An antibody Fv against an ASCH domain-containing protein from Bacillota

The Fv covers a surface made mostly of loops, with a few strands and a short stretch of helix. Lysines and arginines are scattered across it, with aromatic side chains between them.

The target sequence is MKALNFYSTVYQANLLAAEKRCTIRLGDKRDKYREGDLVWVTYGNRFEPRQKLFTAVIDRVVVKQLGELTAEELQAEDANLKHPEELARFLERIYNRPVTADETVSAIFFSRVLE

The starting Fv is VH: QVQLVESGPGLVQPSQSLSITCTVSGFTPTSYADHWVRQSPGKGLEWLGVIFDSGKTNYNAAFISRLSITKDNSKSQVFFKMNSLQPNDTAVYYCDRAISIADDITYWGQGTLVTVSA VL: DVLMTQSPLSLPVSLGDQASISCRSSQTLVDQFGDNNLEWYLQKPGQSPKLLIYKGSDRAYGVPDRFSGSGSGTDFTLKISRVEAEDLGVYYCFQFVQGRGTFGGGTKLEIK

In silico complex, binder last:
């Protein structure tokens, strides 16, 4: 079983409340996450310990350019996002590098599984 | 553009202490971890330690008795101090900043050569 | 401490060849959540190291798809499907389990 890891404390609250059903990642993640896969949803920063939050199933993975993201896809990641440019500016701030509309992204949809 | 620059003494006498300053510029604040690595011809790359943005540190066990990593966030500087240098401590010393809320983003300095006289 | 053993130490190639570099750890690098905590770095002549592969097989941003990482647990391989001149340099594997890092000894990829 693989992990779907998150880094922000804001995401942890949204994940536990079952409000967040999608994560948008840079790159093509179809080889790592496939529809029907069970994953551990985990929380922790790089180089630090991680903890399990819950088990989830991957509902689907949509790979497209960042500029092609729909409002529905963006809002499934974060309810306050309306336009792909807002996600690009957020990612630029986190990564400290340019992020353009032609970047490949993966929108990974998941559902919490009761254990 | 994120830049890291190591500033050190160049030449150190045996038994003396080494101090290197890593100055970070062009960095938009986010969570990070700063690693220190050295490179000598006989050993290749050797990991020395890490300081997190919180100030927490971890050190290579072989160096823990003589190594101290500290920082000054107001100056965007990280300080590397190593005591009791010997000739086999001659190396290029690097600092690198890894973004800790991603898996694949690191920024390396150019390195600074430290020579310990024989 | 986790020991990292690379082989070969030197790998002479012709441009266009496939190259394969091995890294073995003294302890498993798979964590409790199934991630392989192994990275591959390239240091080109006169440059600082650059990350190529993380978590054993994931390519870092901007790394060409001719680079591939494989393996799990204690045995890992970096492959270059068609070597280009810009790929020459020294390759290092790196682990960071249990809060401390270790580099492998390096593999020099050079033109024969």
């Amino acid at each position: 079983m693989k992990a779907l890891n998150f880094y922000s404390t804001v995401y942890q609250a949204n994940l536990l409340a079952a409000e967040k059903r999608c994560t948008i990642r840079l790159g093509d993640k179809r080889d790592k996450y496939r529809e029907g896969d069970l994953v551990w949803v985990t929380y922790g920063n790089r180089f630090e310990p991680r903890q399990k939050l819950f088990t989830a199933v991957i509902d689907r993975v949509v790979v497209k350019q960042l500029g092609e993201l729909t409002a529905e896809e963006l809002q499934a990641e974060d309810a306050n996002l309306k336009h792909p440019e807002e996600l690009a500016r957020f990612l630029e701030r986190i990564y400290n590098r340019p992020v353009t509309a032609d970047e490949t992204v993966s929108a990974i949809f998941f559902s919490r599984v009761l254990e | 553009q994120v830049q890291l620059v190591e500033s050190g003494p160049g030449l150190v006498q045996p038994s003396q202490s080494l101090s290197i300053t890593c100055t970070v510029s062009g960095f938009t604040p986010t969570s990070y971890a700063d690693h220190w690595v050295r490179q000598s011809p006989g050993k290749g790359l050797e990991w020395l330690g890490v300081i997190f943005d919180s100030g927490k540190t971890n050190y290579n066990a072989a160096f823990i008795s003589r190594l101290s990593i500290t920082k000054d966030n107001s100056k965007s500087q990280v300080f590397f101090k190593m005591n009791s240098l010997q000739p086999n401590d001659t190396a290029v010393y690097y600092c690198d900043r890894a973004i800790s809320i991603a898996d694949d983003i690191t920024y390396w300095g150019q390195g600074t050569l430290v020579t310990v006289s024989a | 401490d986790v020991l990292m053993t690379q082989s070969p130490l030197s790998l002479p190639v012709s441009l266009g060849d496939q190259a394969s570099i091995s890294c073995r750890s003294s302890q498993t690098l798979v964590d409790q959540f199934g991630d392989n905590n192994l990275e591959w770095y390239l240091q080109k002549p006169g440059q600082s190291p650059k990350l190529l592969i993380y978590k054993g097989s994931d390519r870092a941003y901007g790394v060409p798809d001719r680079f591939s990482g494989s393996g799990s647990g204690t045995d890992f391989t970096l492959k270059i499907s068609r070597v280009e001149a810009e790929d020459l340099g020294v390759y290092y594997c790196f682990q960071f389990v249990q809060g401390r890092g270790t580099f492998g000894g390096g593999t020099k990829l050079e033109i024969k």

Heavy- and light-chain residues carry the prefixes H: and L:, target residues have none, and numbering is sequential along each chain rather than by an antibody scheme. All structures and binding effects here are computed, not measured. Each mutant is built on and compared with the template, the best design so far.

With L:D35Y and L:E39D, computed binding goes down. In CDR-L1, L:Asp35 forms a salt bridge with Arg50, which the tyrosine gives up to lie against Lys2 and Ala3. The shorter acid at L:39 still reaches Arg46, so the lost charge pair is the likelier cost.

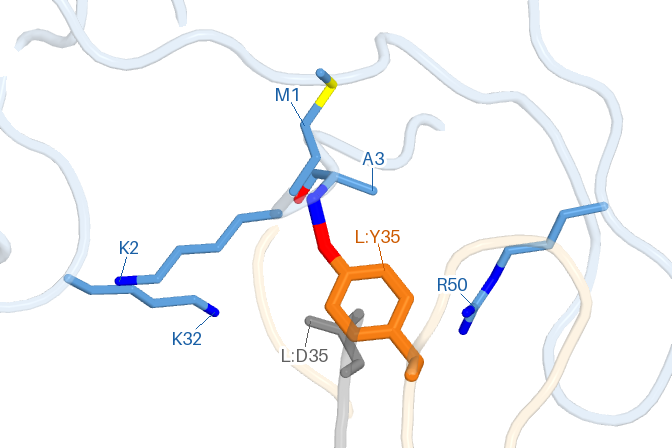
L:D35Y near target Lys2, Ala3 and Arg50, with the old side chain gray, the new one orange and target residues blue. Dashes in these pictures mark polar contacts in a single prediction; some don't hold up in repeat predictions, and the text doesn't count them.

The mutant carrying H:S100Y and L:G34E ranks worse. H:Ser100, in CDR-H3, makes a main-chain hydrogen bond with the Arg46 backbone, whereas the tyrosine only rests against Asn45 and Arg46. L:Glu34 reaches Trp40 and the Met1 backbone, which the glycine only grazes, but this apparently does not compensate.

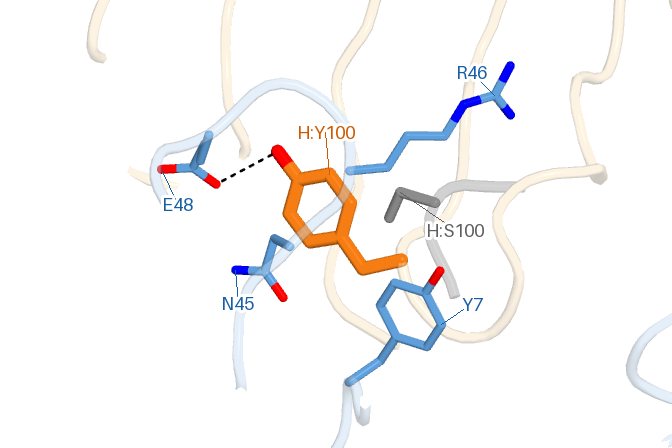
H:S100Y with target Tyr7, Asn45, Arg46 and Glu48.

Combining H:A98R with L:D35Q is predicted to destabilize the complex severely. No reliable pose emerges, so only the old contacts can guide us. H:Ala98 sits against Phe47, where an arginine could be too bulky and would bring positive charge near Arg46. The glutamine also removes an acidic partner of Arg50.

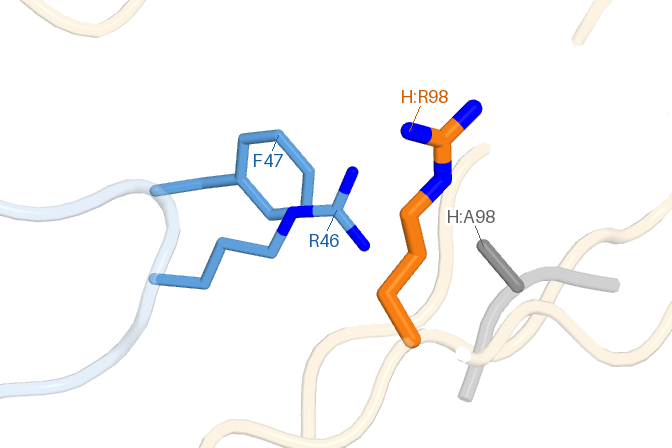
H:A98R beside target Arg46 and Phe47.

H:A98S with H:D103Q leaves predicted affinity essentially unchanged. The small serine keeps the Phe47 contact, and the glutamine preserves the aspartate's hydrogen bonds, to Tyr7 and through its main chain to Arg46. The charge at H:103 seems dispensable.

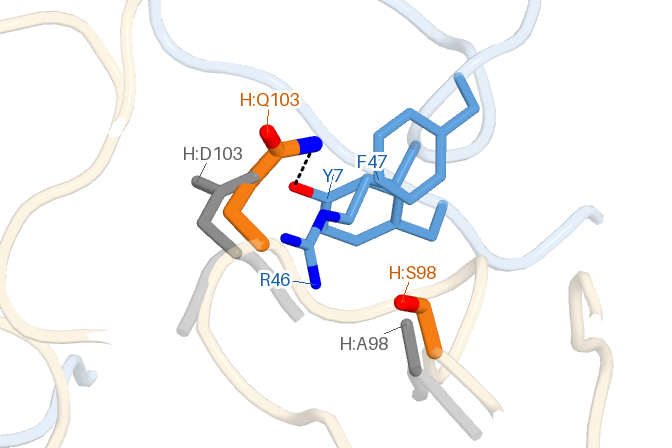
H:D103Q and H:A98S with target Tyr7, Arg46 and Phe47.

Computed binding goes down sharply with H:D104N and L:F33Q. In CDR-L1, L:Phe33 nestles among Trp40, Thr42, Arg50, Gln51 and Lys52; the glutamine shifts toward Ala3 and Asn5, although it hydrogen-bonds to Arg50. H:104 hardly meets the target in either form, which points to the lost ring without proving it.

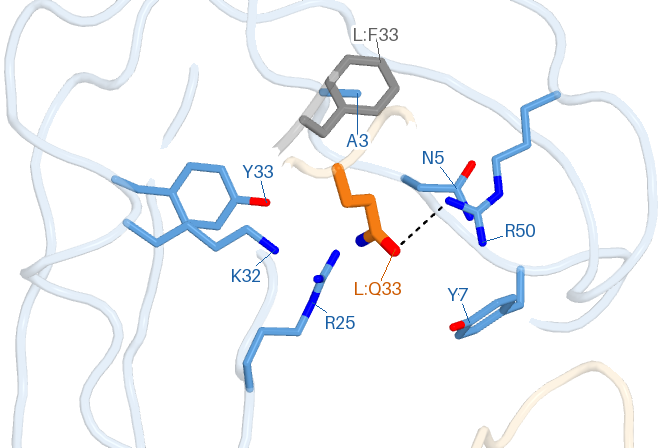
L:F33Q near target Ala3, Asn5, Lys32 and Arg50, with the old binder superimposed on the new pose.

L:G34L and L:Y61M together rank level with the template. In CDR-L2, L:Tyr61 lies against Arg97 and hydrogen-bonds to Glu103, while the methionine touches Leu26 instead. The leucine settles on Trp40, so gains and losses may cancel.

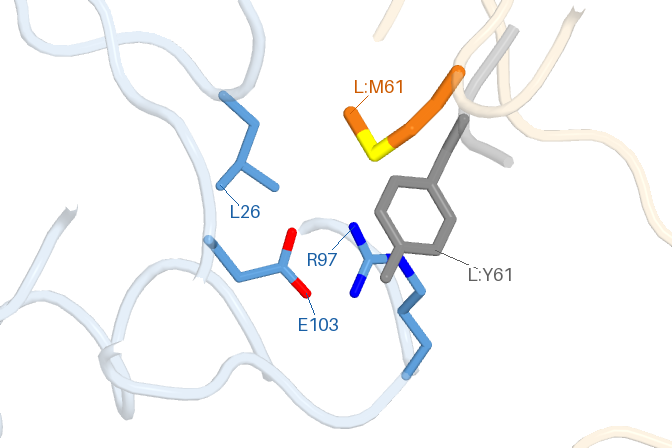
L:Y61M with target Leu26, Arg97 and Glu103.

Pairing L:F33Q with L:K55R is predicted to weaken binding. This time the glutamine stays in the phenylalanine's site and hydrogen-bonds to the Arg50 backbone, but an amide offers less nonpolar surface than a ring. L:Arg55, like the lysine, puts positive charge near Arg50, and the salt bridge from L:Asp31 to Arg50 is lost, although H:Asp103 gains one.

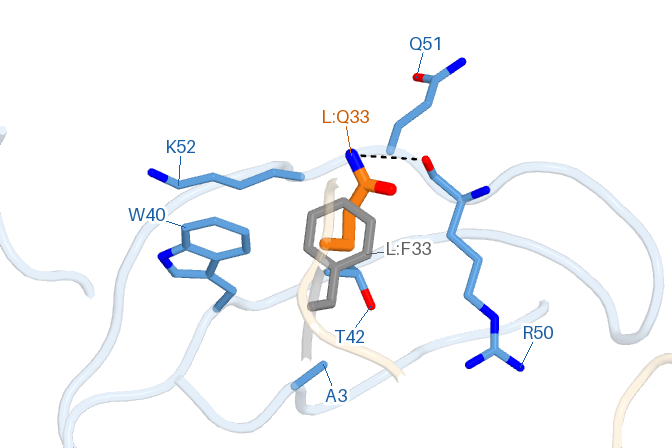
L:F33Q among target Trp40, Thr42, Arg50, Gln51 and Lys52.

For H:F52M with H:Y107S, predicted affinity decreases steeply. The methionine in CDR-H2 retains the contacts with Phe47 and Glu48. At the end of CDR-H3, however, H:Tyr107 hydrogen-bonds to the backbone of Tyr95 and Asn96, and serine is too short to do so. That is the more obvious loss, though contacts shift elsewhere too.

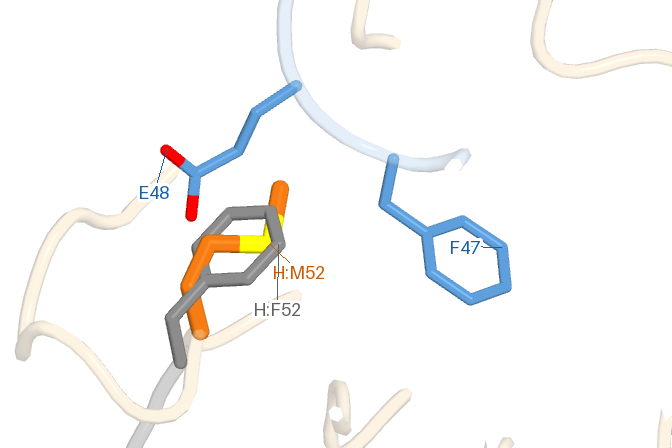
H:F52M beside target Phe47 and Glu48, with the old binder superimposed on the new pose.

H:A98T plus L:K55E ranks worse. The glutamate replaces a lysine uncomfortably close to Lys32 and Arg50, and forms salt bridges with Lys32 and Arg46, which looks favorable. The threonine still touches Phe47, but H:His35 no longer does, and the H:Ile105 backbone loses its bond to Arg46. A branched side chain at H:98 may crowd this region, though the two effects cannot be separated.

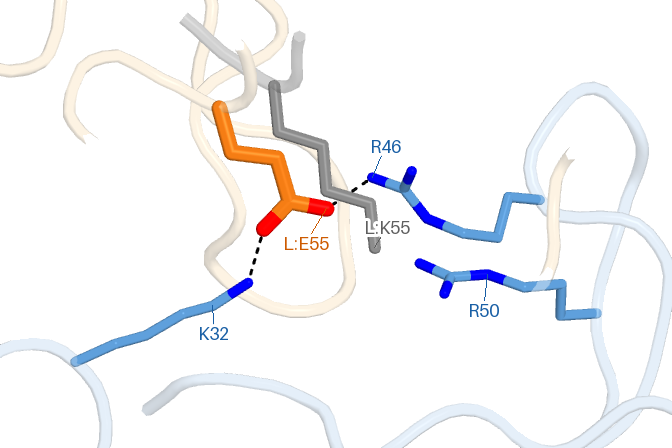
L:K55E with target Lys32, Arg46 and Arg50.

H:F27L and L:F33D are predicted to weaken binding drastically. The complex has no dependable pose. In the template, H:Phe27 of CDR-H1 rests on Asn96 and L:Phe33 lies beside Trp40, where a small charged residue would plausibly be a poor substitute.

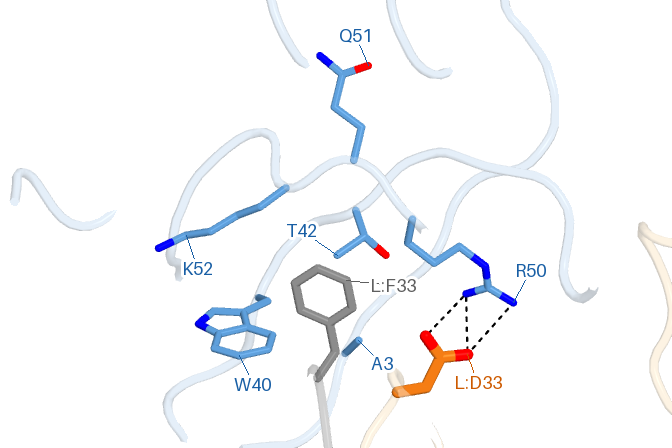
L:F33D with target Trp40, Thr42, Arg50, Gln51 and Lys52.

Computed binding holds steady with H:I101F and H:A102V. The phenylalanine keeps the isoleucine's contact with Tyr7 and exchanges Ile94 for Asn45, while the valine stays on Tyr95. Extra bulk in this part of CDR-H3 seems tolerated but unrewarded.

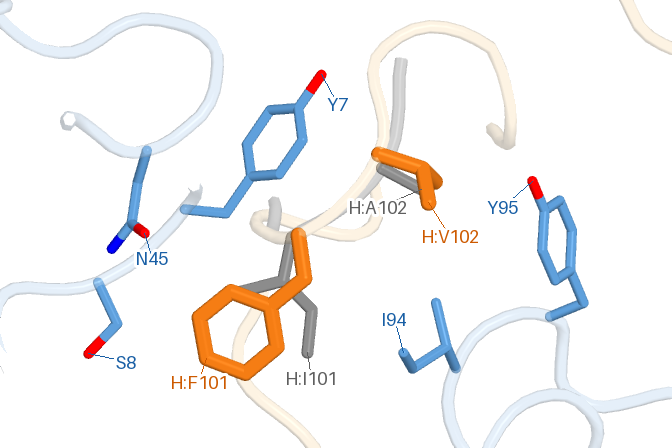
H:I101F and H:A102V near target Tyr7, Asn45, Ile94 and Tyr95.

With H:I101T and H:I105F, predicted affinity increases. The threonine keeps Tyr7 but lets go of Ile94. The phenylalanine retains the isoleucine's Tyr95 contact and main-chain bond to Arg46, and extends to Arg97. A broad ring against tyrosine and arginine side chains is a plausible source of the gain. Both mutations enter the template.

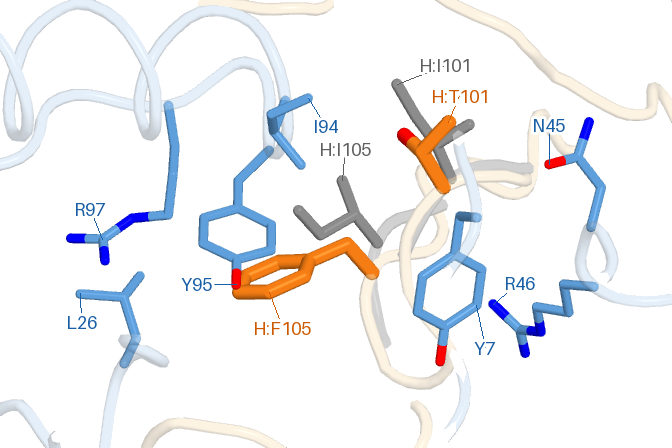
H:I105F and H:I101T with target Tyr7, Arg46, Ile94, Tyr95 and Arg97.

The mutant with L:D31T and L:Y61N ranks far worse. The threonine gives up the salt bridge to Arg50 and finds no lasting partner. L:Tyr61, now lying on Leu26, Gly27 and Arg97 and bonded to Glu103, becomes an asparagine that scarcely reaches the target. Either loss could matter.

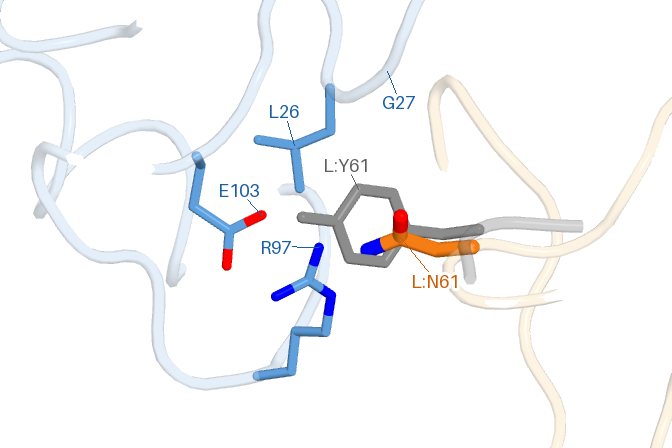
L:Y61N with target Leu26, Gly27, Arg97 and Glu103.

H:T106D together with L:F96W is predicted to stabilize the complex. The aspartate turns a hydrogen bond with Arg46 into a salt bridge. In CDR-L3, the tryptophan keeps the phenylalanine's contact with Phe47 and adds a hydrogen bond to its backbone, something an indole can offer and a phenyl ring cannot. H:Phe105 loses its main-chain bond to Arg46, evidently an affordable price. The template takes both mutations.

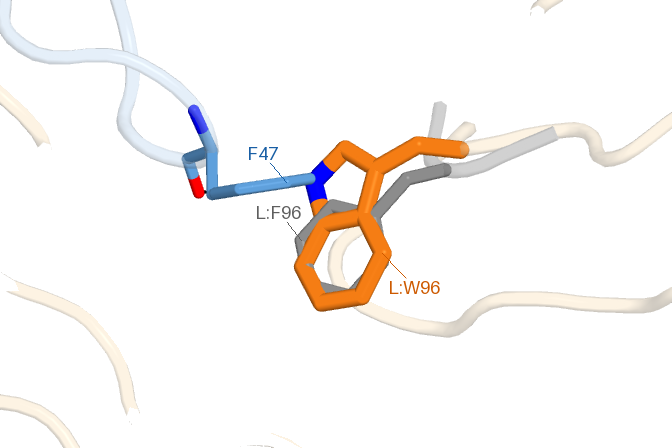
L:F96W beside target Phe47.

Computed binding goes up with H:S100T and H:D104E. The threonine preserves the backbone pairing with Arg46 and adds a hydrogen bond to Asn45. H:Asp104 only brushes Arg46, whereas the longer glutamate forms a salt bridge with Lys29. Nearby, H:Thr101 leaves Tyr7 and bonds to the Ile94 backbone. Both mutations may contribute, and both are carried forward.

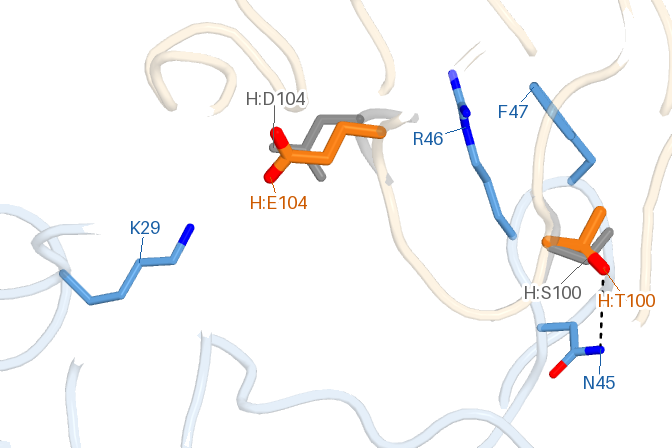
H:S100T and H:D104E with target Lys29, Asn45, Arg46 and Phe47.

H:H35D with H:F105L ranks much worse. H:His35, in CDR-H1, lies against Phe47, and the aspartate nearly loses touch with it. H:Phe105 now spans Leu26, Tyr95 and Arg97, but leucine reaches only Tyr95. The backbone bonds from H:Thr100 and H:Thr101 to Arg46 and Ile94 also disappear, suggesting that CDR-H3 is unseated.

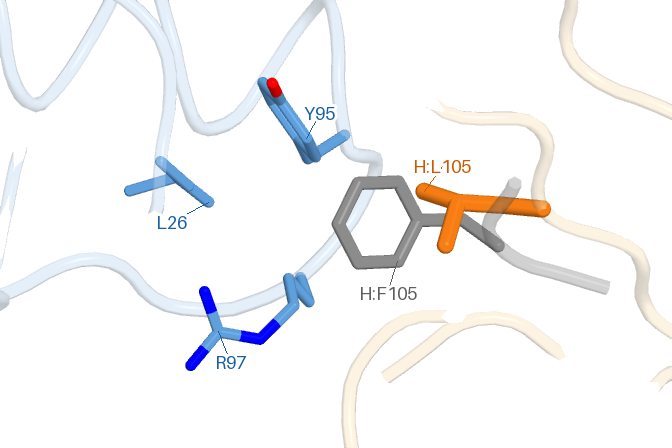
H:F105L with target Leu26, Tyr95 and Arg97.

The best design carries H:S100T, H:I101T, H:D104E, H:I105F, H:T106D and L:F96W. It ranks far better than the starting Fv, and its interface is predicted with confidence.

Its sequence is VH: QVQLVESGPGLVQPSQSLSITCTVSGFTPTSYADHWVRQSPGKGLEWLGVIFDSGKTNYNAAFISRLSITKDNSKSQVFFKMNSLQPNDTAVYYCDRAITTADEFDYWGQGTLVTVSA VL: DVLMTQSPLSLPVSLGDQASISCRSSQTLVDQFGDNNLEWYLQKPGQSPKLLIYKGSDRAYGVPDRFSGSGSGTDFTLKISRVEAEDLGVYYCFQWVQGRGTFGGGTKLEIK

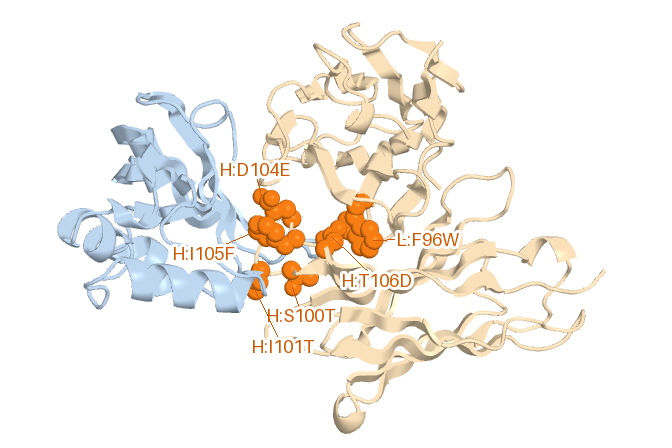
The final complex, with the target pale blue, the binder pale orange and side chains that differ from the start as orange spheres.

Since the mutations come in pairs, individual preferences remain inferences. The predictions favor acids that reach the target's basic residues: H:Asp106 and L:Glu39 for Arg46, L:Asp31 and L:Asp35 for Arg50, and H:Glu104 for Lys29. They also favor rings around Phe47, from H:His35, H:Phe52 and L:Trp96, with a small alanine or serine at H:98.

Elsewhere, the preferred side chains are phenylalanine at L:33 beside Trp40, phenylalanine at H:105 across Leu26, Tyr95 and Arg97, and tyrosine at H:107 for the backbone of Tyr95 and Asn96. H:100 is best kept small and polar, with its main chain paired to Arg46, while H:101 to H:103 and L:61 allow some variation.

The changes to avoid, by these predictions, are neutralizing the partners of Arg50, crowding H:98 or H:100, and replacing the rings at L:33, H:35, H:105 or H:107 with smaller side chains. A new contact, even a salt bridge, is no guarantee of better computed binding when existing ones are lost.